Side-chain substitutions in a minibinder against FlbT

The binder covers a largely hydrophobic patch on FlbT, a flagellar protein from Rhodobacterales. A helix near the target's C-terminus offers leucine, methionine and tyrosine side chains, and beside it two short stretches, each part helix and part loop, add prolines, an isoleucine and exposed backbone.

Target sequence: MALRLTLKPNEKIVVNGCVIRNADRRQLLTIENHADIVRGVDLLDESEAGTPVKNVYYFIQSCLLRPDIRDELVPVIQKDLAKLVPIFHEEIGGHIFEAANHVSGRDFYKAMRALRPLIKYEARLLEMLQSKDAETTAAE

Starting binder, 67 residues: SVLEELRAAWPFLRKLIKEDPKRGRKELKKFRERWQGDKTLSPDMSIFFKIFVIILKRLLAEAEAAD

Structure prediction before any mutation:
Amino acid sequence: MALRLTLKPNEKIVVNGCVIRNADRRQLLTIENHADIVRGVDLLDESEAGTPVKNVYYFIQSCLLRPDIRDELVPVIQKDLAKLVPIFHEEIGGHIFEAANHVSGRDFYKAMRALRPLIKYEARLLEMLQSKDAETTAAE
Amino acid sequence: SVLEELRAAWPFLRKLIKEDPKRGRKELKKFRERWQGDKTLSPDMSIFFKIFVIILKRLLAEAEAAD
């Protein structure tokens, strides 16, 4: 099964844990086999990990990118996911349990995907604090 | 409204925590006590309040560690 990707100029993507940075031009790639792909918009810098959900997401991302620290981070991630449960009402909590299951199975890509709806929800709530122009990453 | 009070408190508390962490700690405590257990908060606003406090506590810890 093939996947066609249009890369924006200077976009980073992660393909099966390998970080690829596009040059200064738009590029079209065909990925001919299955790959776990994280687009640059879904990657966090450490400076962006200042909220409860983004902090856990960043640790999971670190597990995806840094196999050498996975065993140290997994217990921390599970503890932090458990701390999120009482913050969110039960329907939203399903995303947290899904992420925890994927972390237990060492599927950090799927764990990140499971948390994406929570990232967007958290961002929408925090945008309510902006006076008018929410210039920090607006959720779609 | 609750949202208007949160909007006013956010820049005030963030600035105070950065500039004077000891006062920031006291003001965050007062803010928490004012809203903790408020039955008039909608579900979304209750979640938002919890996130708001967690972020500010984290900023406070960072400011105190930088001293």

The binder's third helix supplies most of the interface, reaching target residues A49 to N55, P86 to H89 and Y121 to L129. Its first helix rests against target M128 and L129. All structures and effects on binding described here are inferred by computation, and none has been observed in an experiment.

Each candidate makes one substitution in the template, meaning the best design so far, and is ranked against it. The starting binder is the first template.

1. What does K50F do? Binder K50, in the third helix, hydrogen-bonds to the backbone of target P86 and lies against I87. The substitution is predicted to be damaging, and the template stays. The candidate cannot be placed reliably on the target, so its contacts are unknown. Phenylalanine has no side-chain donor, which makes loss of the backbone bond a plausible cause.

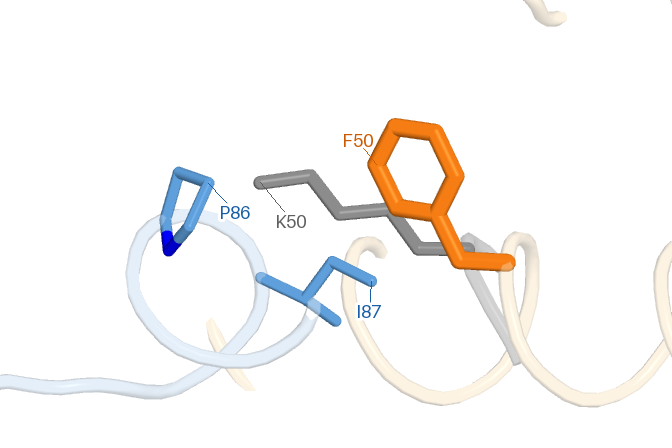
K50F beside target P86 and I87, with the old side chain in gray, the new one in orange and the target's residues in blue. These views use one predicted model apiece and draw its polar contacts as dashes; the description keeps to bonds found in a majority of the models.

2. How does R7M fare in the first helix? Binder R7 donates a hydrogen bond to the backbone of target M128 and touches L129. Methionine here is predicted to be damaging and is not kept. The modelled complex is too uncertain to show new contacts. Methionine offers much of arginine's length without its charge or hydrogen-bond donors, so the polar tip probably matters.

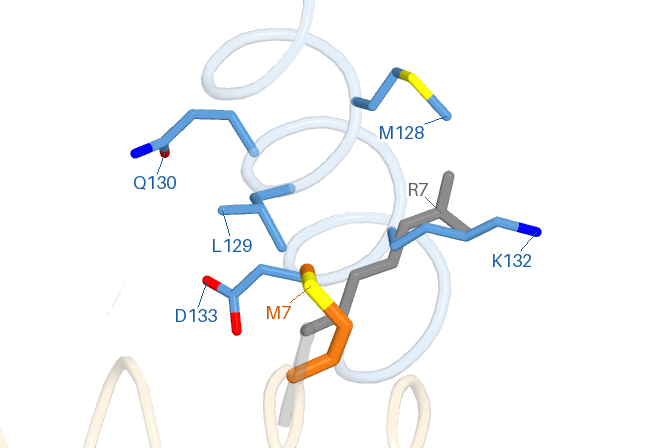
R7M with target M128, L129, Q130, K132 and D133.

3. What about a small polar residue there, as in R7S? This again replaces the arginine that reaches target M128 and L129. It too is predicted to be damaging, so R7 remains. No dependable binding arrangement emerges. Serine can form hydrogen bonds, but it is uncharged and likely too short to reach the target's backbone.

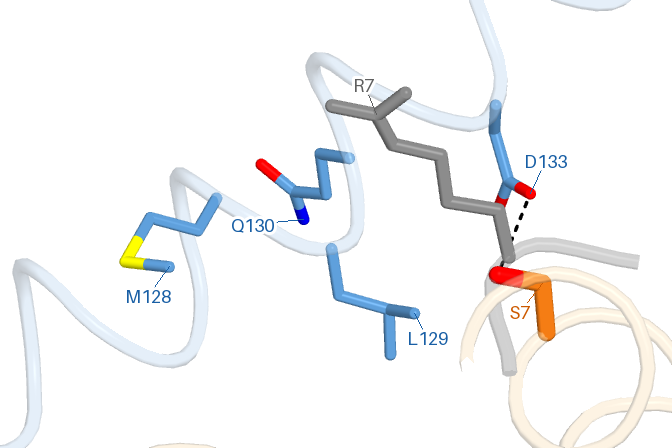
R7S with target M128, L129, Q130 and D133.

4. What follows from R7P? Proline takes the place of the same arginine, with its bond to target M128 and its contact with L129. The prediction is strongly damaging, and the candidate is set aside. Its position on the target is unresolved. Besides removing the long polar side chain, proline lacks a backbone NH and may distort the first helix, which could explain the larger penalty.

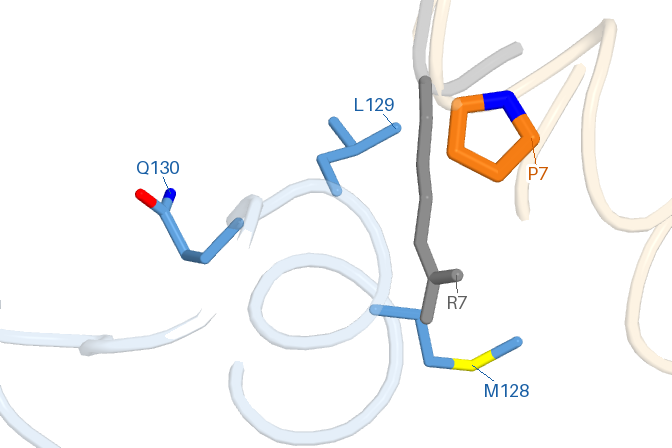
R7P laid onto the template's pose, with target M128, L129 and Q130.

5. How does D44M compare with the template? Binder D44, in the third helix, rests on target Y121 and hydrogen-bonds to it. The change is predicted to be damaging, and aspartate stays. The model gives no trustworthy contacts for methionine. A carboxylate is a good partner for a tyrosine hydroxyl, and methionine's sulfur is probably a poor stand-in.

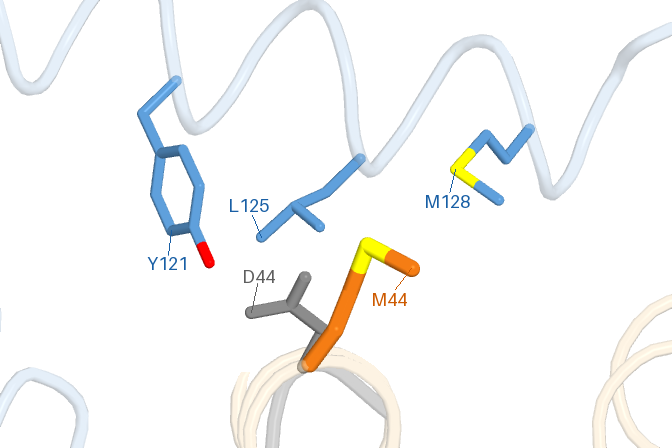
D44M with target Y121, L125 and M128.

6. What is the effect of K50L? An aliphatic side chain replaces the lysine that meets target I87 and the backbone of P86. Leucine is predicted to be damaging and is dropped. Where this candidate sits is uncertain. Taken with phenylalanine, it suggests that hydrophobic bulk cannot make up for lysine's charged, hydrogen-bonding end.

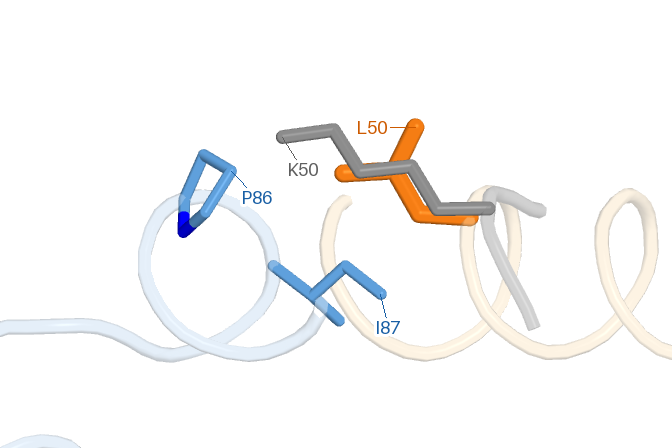
K50L with target P86 and I87.

7. And leucine at binder position 44? D44L replaces the aspartate paired with target Y121. This candidate is predicted to be damaging, leaving the starting binder as the template. Its contacts cannot be assigned with confidence. Leucine and methionine differ in shape yet fare alike, which points to the missing polar group as the likely cause.

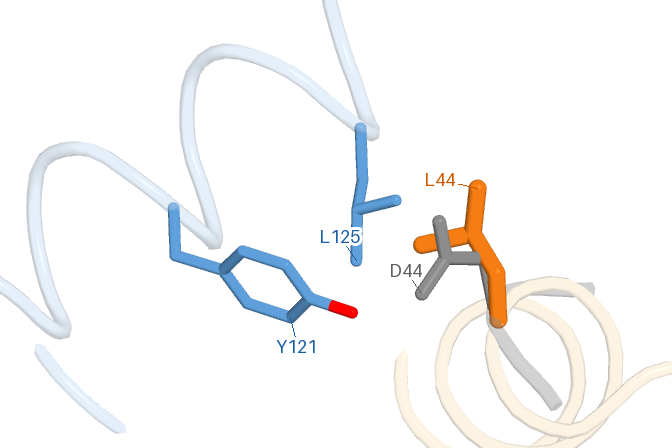
D44L with target Y121 and L125.

8. What happens with I47S? Binder I47, in the third helix, sits among target I87, F88, H89 and Y121. The substitution is predicted to be strongly advantageous, and this candidate becomes the template. S47 hydrogen-bonds to the backbone of target I87. Elsewhere, binder P43 now meets target H89 and binder I51 reaches target I87 and L126, while binder R58 stops packing against target N55. Isoleucine may have been too bulky here, with a smaller residue letting the helix settle closer.

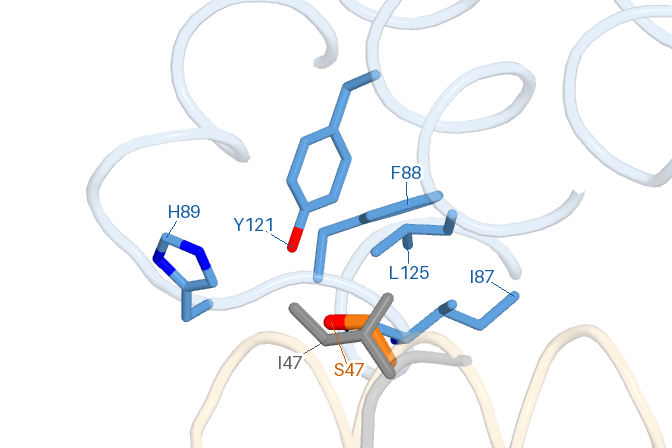
I47S with target I87, F88, H89, Y121 and L125.

9. What does S47A make of that site? It removes the hydroxyl from the serine bonded to the backbone of target I87. Alanine is predicted to be tolerated, ranking about level, so the template keeps S47. A47 lies against target I87, and binder R58 gains a hydrogen bond to target N55. The benefit over isoleucine therefore seems to come mainly from small size, with serine's hydrogen bond dispensable.

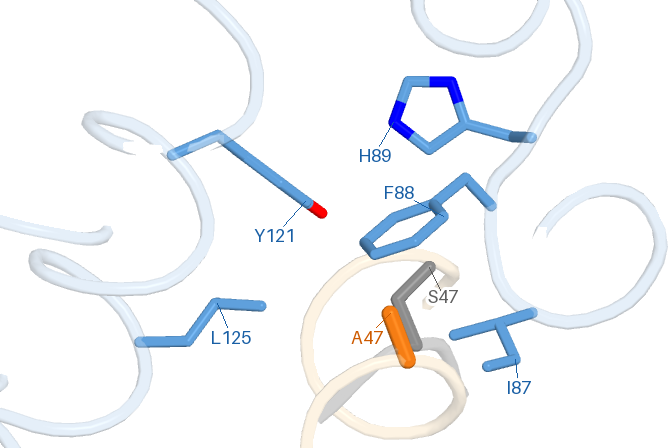
S47A with target I87, F88, H89, Y121 and L125.

10. How does the interface respond to I54W? Binder I54, further along the third helix, touches target P52 and I87. Tryptophan is predicted to be advantageous and joins S47 in the template. Its ring spreads over target G50, T51, P52 and N55. Binder D44 also picks up target L125 and binder R58 bonds to target N55, although neither binder position 51 nor 54 now touches target I87. The broad ring probably helps by covering more of this junction of loop and helix.

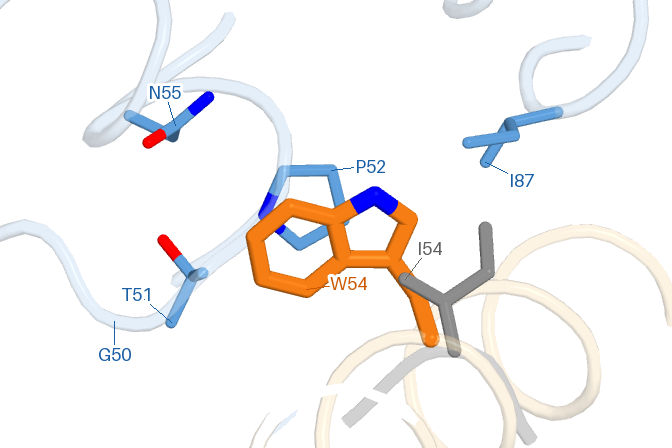
I54W with target G50, T51, P52, N55 and I87.

11. What comes of I55A, next door? Binder I55 lies against target T51 and L126. Shortening it is predicted to be strongly damaging, and isoleucine stays. A55 makes no lasting contact with the target. A lone methyl group likely leaves a gap where the larger side chain fills the space between the target's loop and helix.

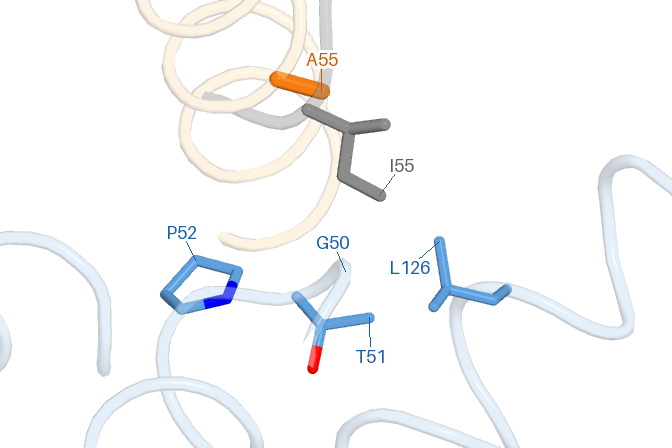
I55A with target G50, T51, P52 and L126.

12. Where does I55L rank? The isoleucine touching target T51 and L126 gives way to its isomer. The exchange is predicted to be tolerated, with no clear gain, and the template is unchanged. L55 keeps the contact with target T51 but not with L126. Set beside alanine, this suggests that hydrophobic volume matters more here than exact branching.

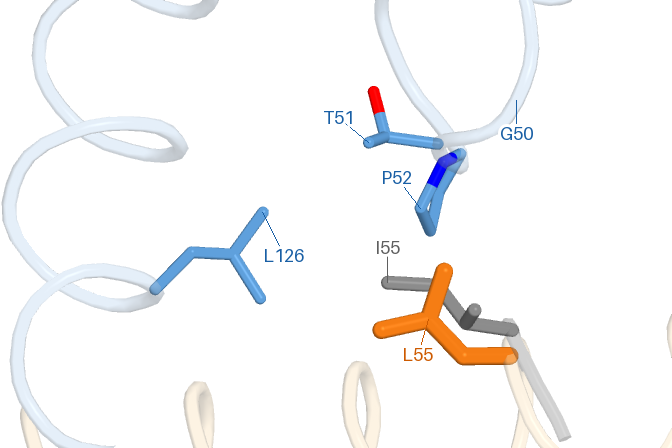
I55L with target G50, T51, P52 and L126.

13. What does L6K do in the first helix? Binder L6 only grazes target L129. Lysine is predicted to be damaging and is not carried forward. K6 has no persistent target contact, and binder F48 loses its contact with target L126. Direct contacts explain little of this result. Leucine may help hold the binder's helices together in a way that a charged residue cannot.

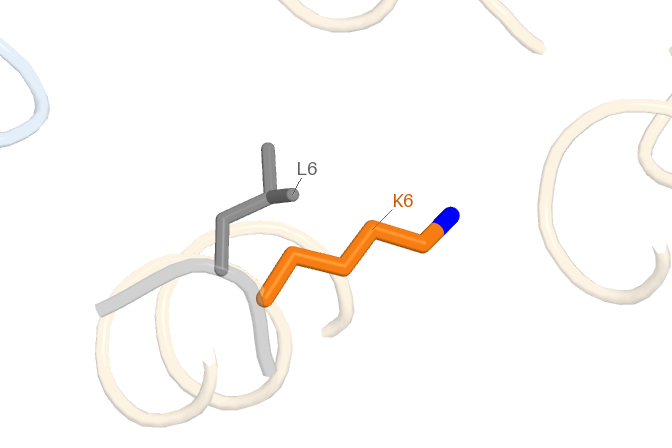
L6K, with no target residue near enough to be drawn.

14. How does lysine fare one position along, in R7K? In the current template, binder R7 bonds to the backbone of target M128 and touches L129 and S131. The substitution is predicted to be tolerated and essentially neutral, so R7 is retained. K7 still meets target L129 and bonds to the backbone of S131 instead. Unlike methionine, serine and proline, lysine is a long, positively charged donor, which appears to be what this position needs.

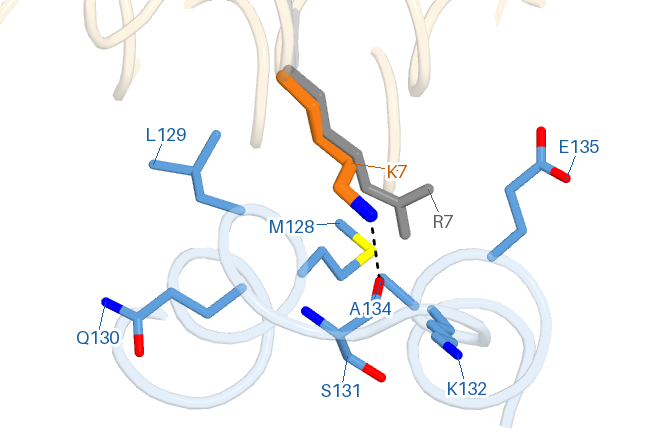
R7K with nearby target residues, including M128, L129, Q130 and S131.

15. What results from F52M? Binder F52, in the third helix, leans on target L129. This candidate is predicted to be advantageous and becomes the template, adding M52 to S47 and W54. Methionine touches the same target leucine, so the contacts do not explain the gain. Its flexible chain may simply fit the space more comfortably than a rigid ring.

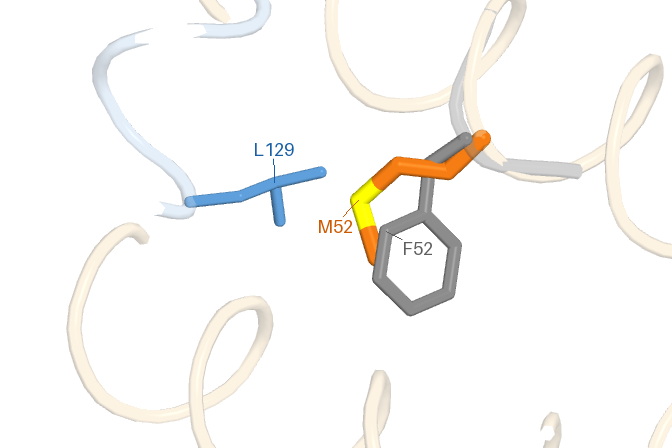
F52M with target L129.

16. What does F48V change? Binder F48, in the third helix, lies across target L125, L126, M128 and L129. Valine is predicted to be tolerated, ranking much like the template, which keeps F48. V48 touches only target L125 and L129, and binder D44 no longer packs against target Y121. Hydrophobic contact with those leucines may be enough at this position.

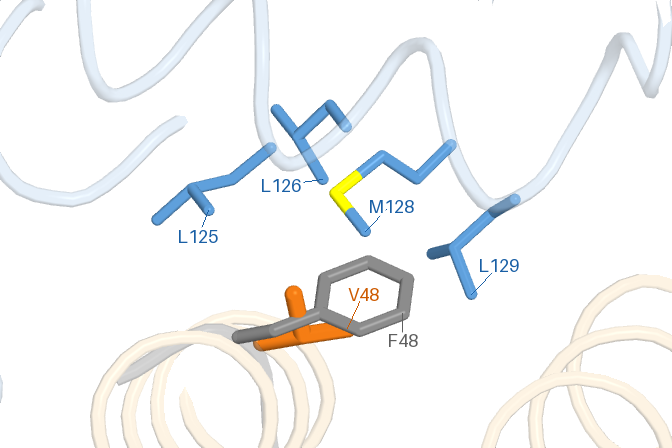
F48V with target L125, L126, M128 and L129.

17. How does F48I compare? Isoleucine replaces the same ring over target L125, L126, M128 and L129. It is likewise predicted to be tolerated, without improving on the template, so F48 stays. I48 meets target L125, M128 and L129. Packing is lost between binder D44 and target Y121, binder M45 and target M128, and binder I55 and target L126. As with valine, the level ranking suggests that an aromatic ring is optional here.

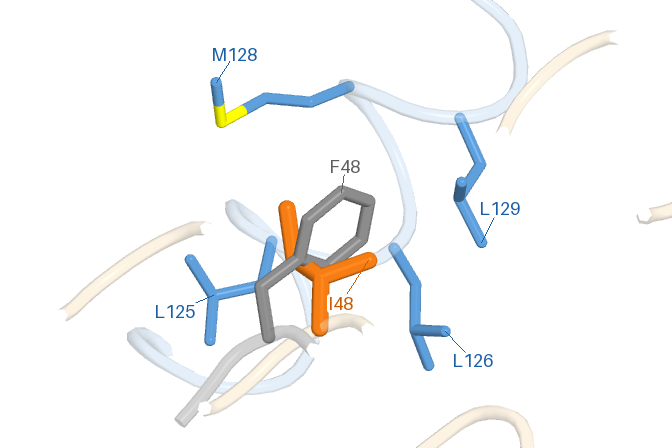
F48I with target L125, L126, M128 and L129.

The best design overall carries I47S, F52M and I54W. It ranks far above the starting binder, and its interface is predicted with confidence.

Final sequence: SVLEELRAAWPFLRKLIKEDPKRGRKELKKFRERWQGDKTLSPDMSSFFKIMVWILKRLLAEAEAAD

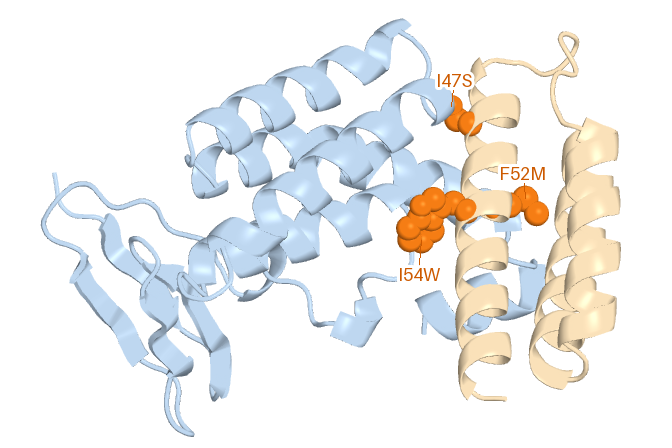
The whole final complex, with the target in pale blue, the binder in pale orange and the side chains changed by I47S, F52M and I54W as orange spheres.

Against this surface of FlbT, the predictions favor a hydrophobic helix face with side chains sized to each site. Binder position 47 does best small, as serine or alanine, beside target I87. Position 54 benefits from tryptophan over target G50 to P52 and N55. Position 55 calls for the bulk of isoleucine or leucine near target T51, and position 52 prefers methionine to phenylalanine against target L129. Position 48 is more forgiving, accepting phenylalanine, isoleucine or valine. Binder L3, W10, P43, M45, I51 and R58 also contact the target in the final model, but their preferences are untested.

Around that face, the predictions favor polar partners: arginine or lysine at binder position 7 for the target backbone near M128, aspartate at 44 for target Y121, and lysine at 50 for the backbone of target P86. They argue against hydrophobic replacements at these polar sites, serine and especially proline at 7, lysine at 6, isoleucine at 47 and alanine at 55.